Q: The target is a bacterial four helix bundle protein, with this sequence: MNKNEENDKNNLNKERDLKKRTKAFAIRIIRLVQHLNEKGPISAKIIANRQLLRSGTAVVANYRAACRCKSRKDFISKMGTEVEECDETQLWLELLIDSGLVKLQLIHDLLKESGELTAIMTKSKGSAIKNQSKNKDAG

The starting binder is: SDEEMIEFYKLLVRLLHKKLKARGMTSAAKRRKMMRMLLGLTDDPNYKRKIAQFIDEIIEADDN

Folding the sequences together gives this model.
């Protein structure tokens, strides 16, 4: 397998892994929201049902939409939205902790994952921007 | 109680505003738009009105 074929296979593997990872993240968000609805204080339920569920599940939906884009410009735009949803999900998890409504132990791993996904999607968007500039220069 | 819920919404407004400022969101209009997402936390018109008023107060205080 030459270097170009190896890079293409690595990129397809990363895309497949991120589809699985964002789906797993969305499921963990849904399970947290379910838990908070069953056992959480009323204020945590409000954040969970009105904001966290929407943003957390949007992470998987928007990533899959970005993977279906036919143009680099559309991909960059959808990855911008994806970064925003990852960051917003992290924000809601942080607000649950900072407001004292949820203990860190309950959501520590999920909060860490939201930050990692934000970083990964930010890097993916940045790489797409760099490749857009190279293609224009190569003309 | 209503008073406790209003103070909770005000806490969320303050926390969100602080995070938006830390992220370098200098546009008051953009900050206001993002903070108004918190109106979706309730269907109660009185809470919506008080939350919206508090958002405006925070944004106006920041501009002065």
């Amino acid at each position: 397998m030459n270097k170009n074929e190896e890079n293409d296979k690595n990129n397809l593997n990363k895309e497949r892994d991120l589809k699985k990872r964002t789906k797993a993240f969305a499921i963990r968000i849904i399970r947290l929201v379910q838990h908070l609805n069953e056992k959480g204080p009323i204020s945590a339920k409000i954040i969970a049902n009105r904001q966290l569920l929407r943003s957390g599940t949007a992470v998987v939906a928007n990533y899959r939409a970005a993977c279906r884009c036919k143009s680099r410009k559309d991909f960059i735009s959808k990855m911008g939205t994806e970064v925003e949803e990852c960051d917003e999900t992290q924000l809601w998890l942080e607000l649950l902790i900072d407001s004292g409504l949820v203990k860190l132990q309950l959501i520590h791993d999920l909060l860490k994952e939201s930050g990692e996904l934000t970083a990964i999607m930010t890097k993916s968007k940045g790489s797409a921007i760099k490749n857009q500039s190279k293609n224009k220069d190569a003309g | 109680s209503d008073e406790e819920m209003i103070e909770f919404y005000k806490l969320l407004v303050r926390l969100l505003h602080k995070k938006l400022k830390a992220r370098g969101m200098t546009s008051a209009a953009k900050r206001r738009k993002m903070m108004r997402m918190l109106l979706g936390l309730t269907d109660d018109p009185n809470y919506k009105r008080k939350i919206a008023q508090f958002i405006d107060e925070i944004i106006e205080a920041d501009d002065n």

A: Every structure and binding outcome here is a computed prediction, with no experiment behind it.

Q: What happens to binding if we go with F8L+Y9L in the binder's first helix?

A: The starting binder has no reliable placement on the target, so neither aromatic residue has contacts to describe. Predicted binding is roughly unchanged. The leucine mutant cannot be placed reliably either, and the start remains the running best.

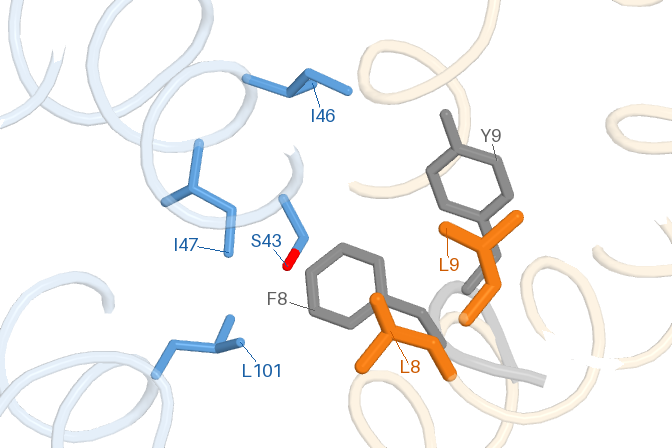
F8L+Y9L is shown near target S43, I46, I47 and L101, with old side chains gray, new ones orange and target residues blue. Throughout, dashed lines are the polar contacts of just the one model drawn; the text goes by what most predictions agree on, which may be fewer bonds.

Q: Is this binder improved by D43W+Y47H?

A: Binder D43 lies in a loop and Y47 in the third helix, with no contacts yet defined. It appears so: predicted binding improves greatly. W43 only grazes target R50, and H47 makes no lasting contact, so the contacts explain little and neither edit can take the credit alone. This mutant becomes the running best.

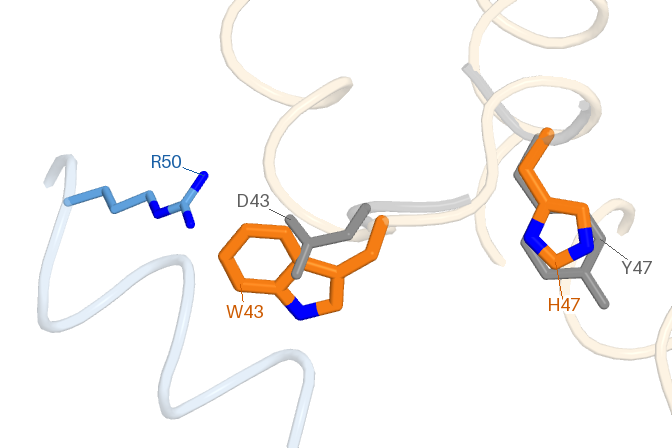
D43W+Y47H is shown with target R50, the old binder overlaid on the new pose.

Q: If we swap in L15V+R23L, does the binder hold onto the target any differently?

A: In the binder's first helix, L15 rests against target L95, D98 and S99, while R23 touches D87 and L91 and forms salt bridges with D87 and E94. The mutant is predicted to lose much of its hold. It has no dependable placement, plausibly because valine reaches less far and leucine cannot pair with acidic residues. Both edits are dropped.

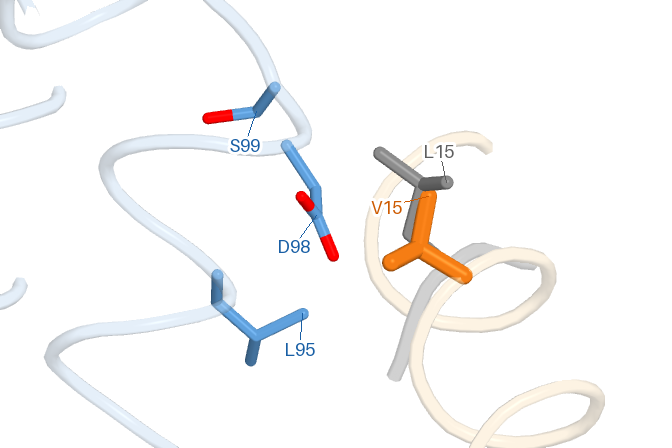
L15V is shown beside target L95, D98 and S99.

Q: What happens to binding with M5L+K18P?

A: Both positions are in the binder's first helix, and neither old residue consistently touches the target. Predicted binding improves greatly. L5 brushes target I46, while P18 makes no stable contact. Elsewhere, binder F8 gains packing against target S43 and I47, and binder L12 against I47. Binder L15, L16 and R23 lose their packing against target L95, W92 and D87, respectively. Proline often bends a helix, so the helix may sit differently, though either edit could be responsible. Both join the running best.

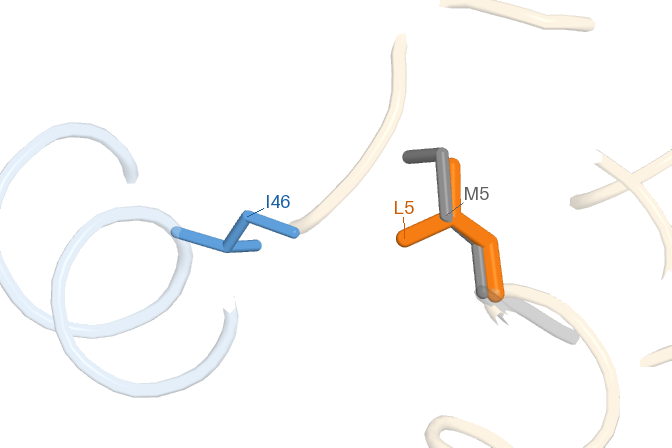
M5L is shown beside target I46, the old binder overlaid on the new pose.

Q: Is the binder improved by W43D+I55V?

A: By now neither the binder's loop residue W43 nor I55 in its third helix keeps a contact with the target. It appears so: predicted binding is stronger. The restored D43 forms a salt bridge with target R50, a plausible source of the gain, while V55 stays out of the interface. Binder R36 gains a salt bridge with target E88, binder M37 a backbone hydrogen bond to Q51, and binder R23 packing against D87.

In exchange, binder R23 loses its bridge to target E94, binder M34 its packing against L91, and binder G40 its backbone bond to Q51. Both edits enter the running best.

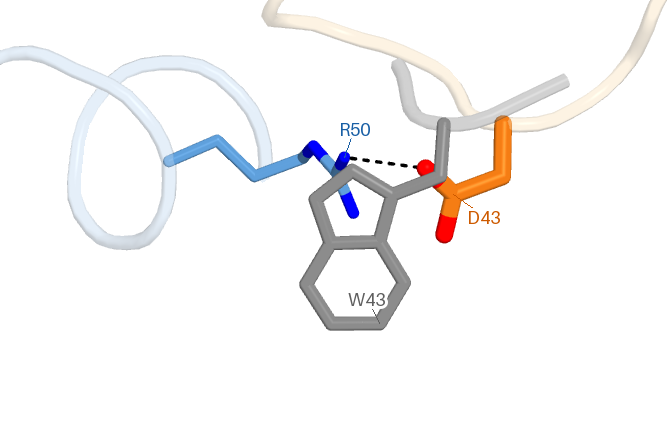
W43D is shown beside target R50.

Q: Does the binder hold on any differently with K19Y+L20Y?

A: Both first-helix residues lie against target L91, and K19 also touches E94 and makes salt bridges with E94 and D98. Yes, it is predicted to lose hold. Y19 keeps the L91 contact and hydrogen-bonds to target D87, but Y20 scarcely reaches L91, and binder R23 stops packing against D87 and L91. Neutral, bulky rings probably sacrifice charge pairing and disturb their neighbor. The running best stands.

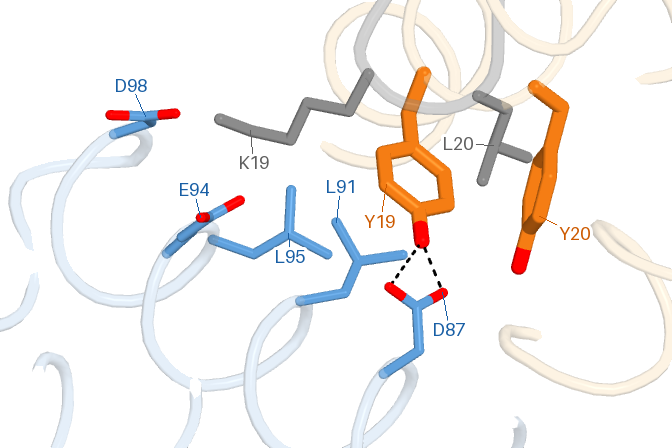
K19Y+L20Y is shown with target D87, L91, E94, L95 and D98.

Q: What happens to binding if we go with M37P+T42W?

A: M37, in the binder's second helix, nestles against target E88, L91 and W92 and has a backbone hydrogen bond to Q51. Binder T42, in the loop, skims target R50. Predicted binding gets much weaker, and no convincing arrangement remains. Proline may both remove packing and disrupt the helix, though the large tryptophan could contribute. Neither edit is kept.

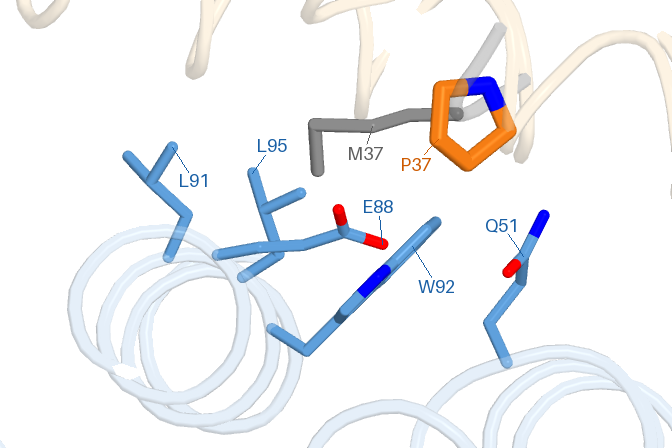
M37P is overlaid on the earlier pose, with target Q51, E88, L91, W92 and L95.

Q: Is this binder improved by L15F+L41K?

A: Binder L15 touches target D98 and S99. L41, in the binder's second helix, sits among target I46, I47, Q51 and W92, with a backbone hydrogen bond to R50. It appears not; predicted binding worsens sharply. The mutant's position becomes uncertain. A charged lysine probably suits that largely hydrophobic patch poorly, and phenylalanine may crowd its own site. Both are discarded.

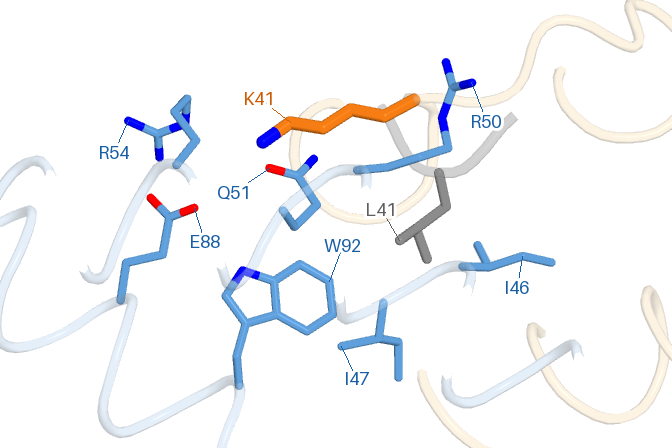
L41K is overlaid on the earlier pose, with target I46, I47, R50, Q51, R54, E88 and W92.

Q: If we swap in M35K+N46E, does the hold change?

A: Binder M35, in the second helix, and N46, in the third, have no regular partners on the target. Not really; the predicted hold is about the same. The new residues find no partners either, which may be why their charges are tolerated, although binder R23 loses its packing against target D87. The running best is unchanged.

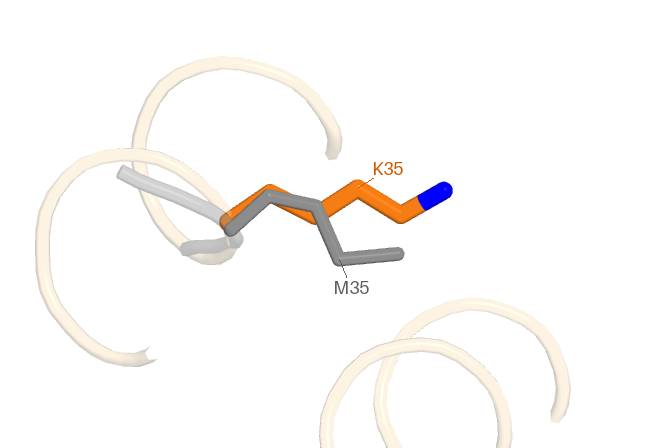
M35K is shown with no target residue near enough to draw.

Q: What happens to binding with T26S+N46D?

A: T26 lies in a binder loop and, like N46, makes no persistent target contact. Nothing much happens to predicted binding. S26 and D46 also stay clear of the interface, so these modest changes presumably have little to disturb. They are not carried forward.

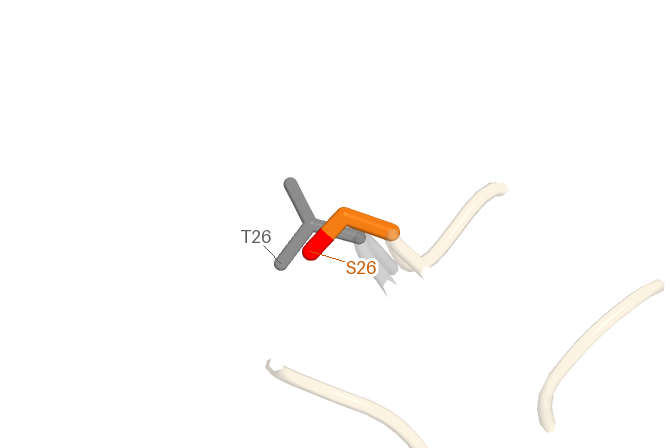
T26S is shown with no target residue in drawing range.

Q: Is the binder improved by R23E+L41F?

A: Binder R23 lies against target D87 and L91 and pairs its charge with D87, while binder L41 occupies the patch around I47 and W92. It appears not; predicted binding is far weaker. F41 keeps the leucine's contacts, but E23 puts a negative charge beside target D87. Binder L12 loses target I47, and binder K19 shifts its packing from E94 to L95. Repulsion is a likely cause, though the larger ring may also matter. Neither edit stays.

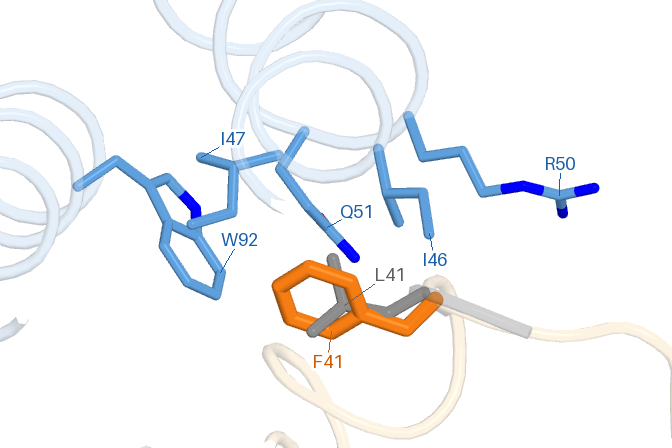
L41F is shown among target I46, I47, R50, Q51 and W92.

Q: Does the binder hold on any differently with F8Y+M37L?

A: Binder F8 rests against target S43, I47 and L101, and binder M37 against E88, L91 and W92. Yes, the modelled hold weakens. Y8 keeps its neighbors and adds packing and a hydrogen bond with target S99. L37 retains the backbone bond to target Q51 but no longer reaches L91. The shorter, branched leucine may fit less well, or burying the tyrosine hydroxyl may cost more than its bond returns. The running best stands.

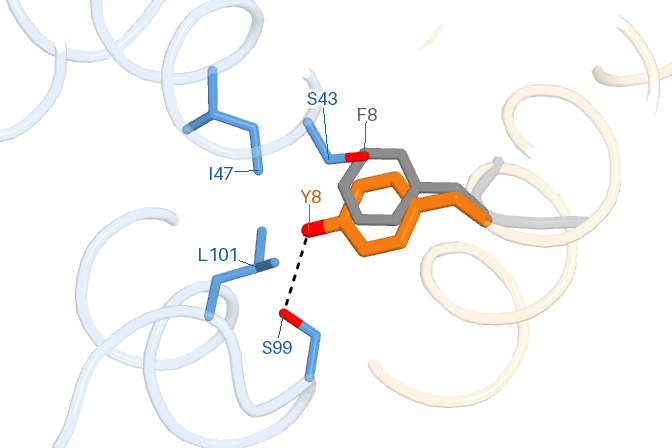
F8Y is shown with target S43, I47, S99 and L101.

Q: What happens to binding if we go with L11M+K19R?

A: In the binder's first helix, L11 touches target S99, and K19 bridges to E94 and D98. Predicted binding is roughly unchanged. M11 only brushes S99, while R19 preserves the salt bridges and the packing against target L91 and E94, suggesting that either long, positive side chain serves there. The edits are not adopted.

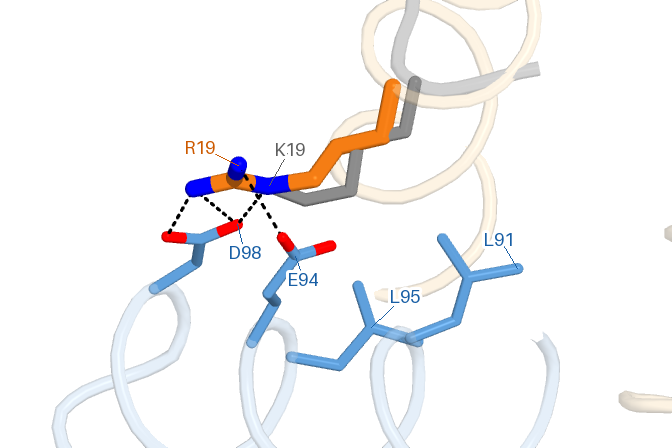
K19R is shown with target L91, E94, L95 and D98.

Q: Is this binder improved by R36N+L41Y?

A: R36, in the binder's second helix, forms a salt bridge with target E88 but also sits near the positive R54. Binder L41 contacts target I46, I47, Q51 and W92. It appears not; predicted binding falls steeply. N36 has no lasting contact, and Y41 keeps only the backbone bond to target R50. Binder G40 and D43 lose their links to R50, and binder R23 its packing against D87. Since phenylalanine kept the packing at position 41, the hydroxyl may be what fits poorly, with the lost E88 bridge adding to the cost. Both edits are dropped.

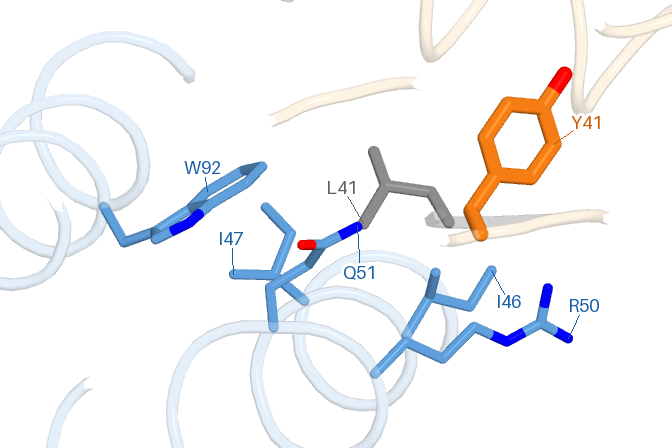
L41Y is shown with target I46, I47, R50, Q51 and W92.

Q: If we swap in L12W+R23L, is the hold any different?

A: In the binder's first helix, L12 meets target I47, while R23 meets D87 and L91. Yes, the predicted hold is much weaker. W12 touches target S43 and I47, but binder F8 loses I47, and L23 has no consistent partner. Tryptophan may crowd out F8, while leucine gives up the salt bridge to D87. The running best stays as it is.

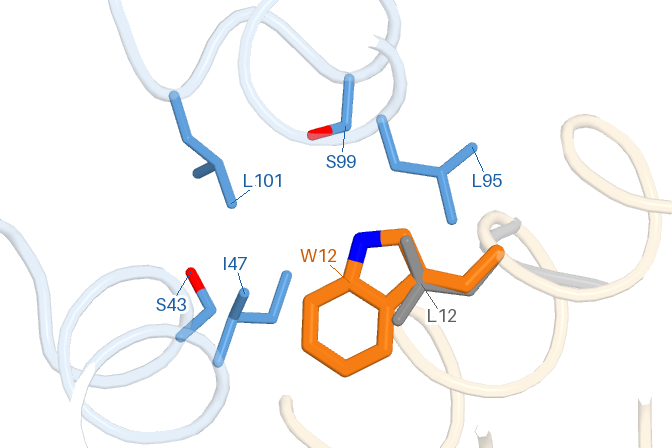
L12W is shown with target S43, I47, L95, S99 and L101.

Q: What happens to binding with R23Q+M37N?

A: Binder R23 supplies the salt bridge to target D87, and binder M37 covers E88, L91 and W92. Predicted binding gets far weaker, with no trustworthy placement left. Glutamine lacks the charge and asparagine is short and polar, so both sites probably suffer. Neither edit is kept.

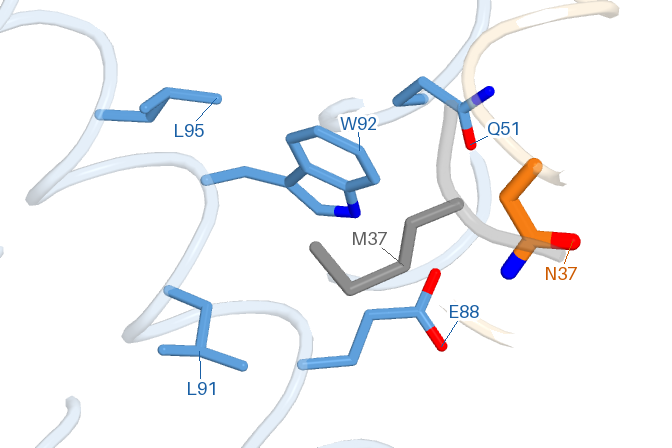
M37N is overlaid with target Q51, E88, L91, W92 and L95.

Q: Which design is best overall?

A: It is the starting binder with M5L+K18P+Y47H+I55V, position 43 having returned to aspartate. It has a confidently modelled interface and is predicted to bind far better than the start. Its sequence is: SDEELIEFYKLLVRLLHPKLKARGMTSAAKRRKMMRMLLGLTDDPNHKRKIAQFVDEIIEADDN

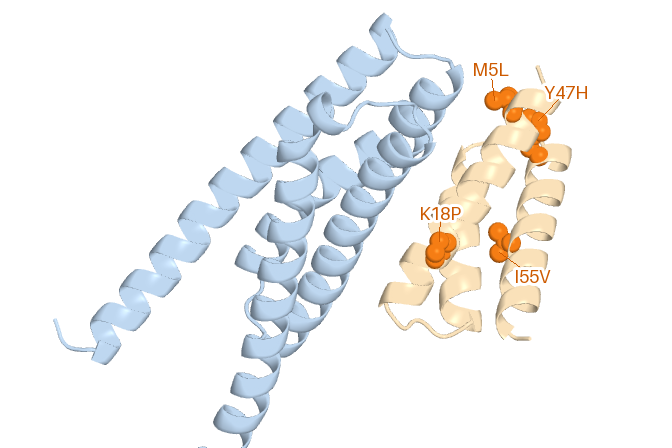
The whole final complex is shown with the target pale blue, the binder pale orange and side chains that differ from the start as orange spheres.

Q: What does this target want from a binder?

A: The predictions favor hydrophobic packing bordered by complementary charges. On the binder's first helix, F8 and L12 cover target I47, L11 and L15 meet target S99, and L16 and L20 meet target L91. On the second helix, they favor a flexible methionine at 37 against target L91 and W92, and leucine at 41 against I46, I47 and W92.

Around that core, they favor lysine or arginine at binder position 19 for target E94 and D98, arginine at 23 for D87, and arginine at 36 for E88. Target R50 pairs with binder D43 and the backbones of G40 and L41. The retained edits make little direct contact and may help by positioning these residues.

Because the edits come in pairs, individual blame is uncertain. Still, the predictions argue against removing those positive charges, putting bulky rings at binder positions 12, 15 or 20, replacing M37 with a shorter residue, or placing a charged or aromatic side chain at 41.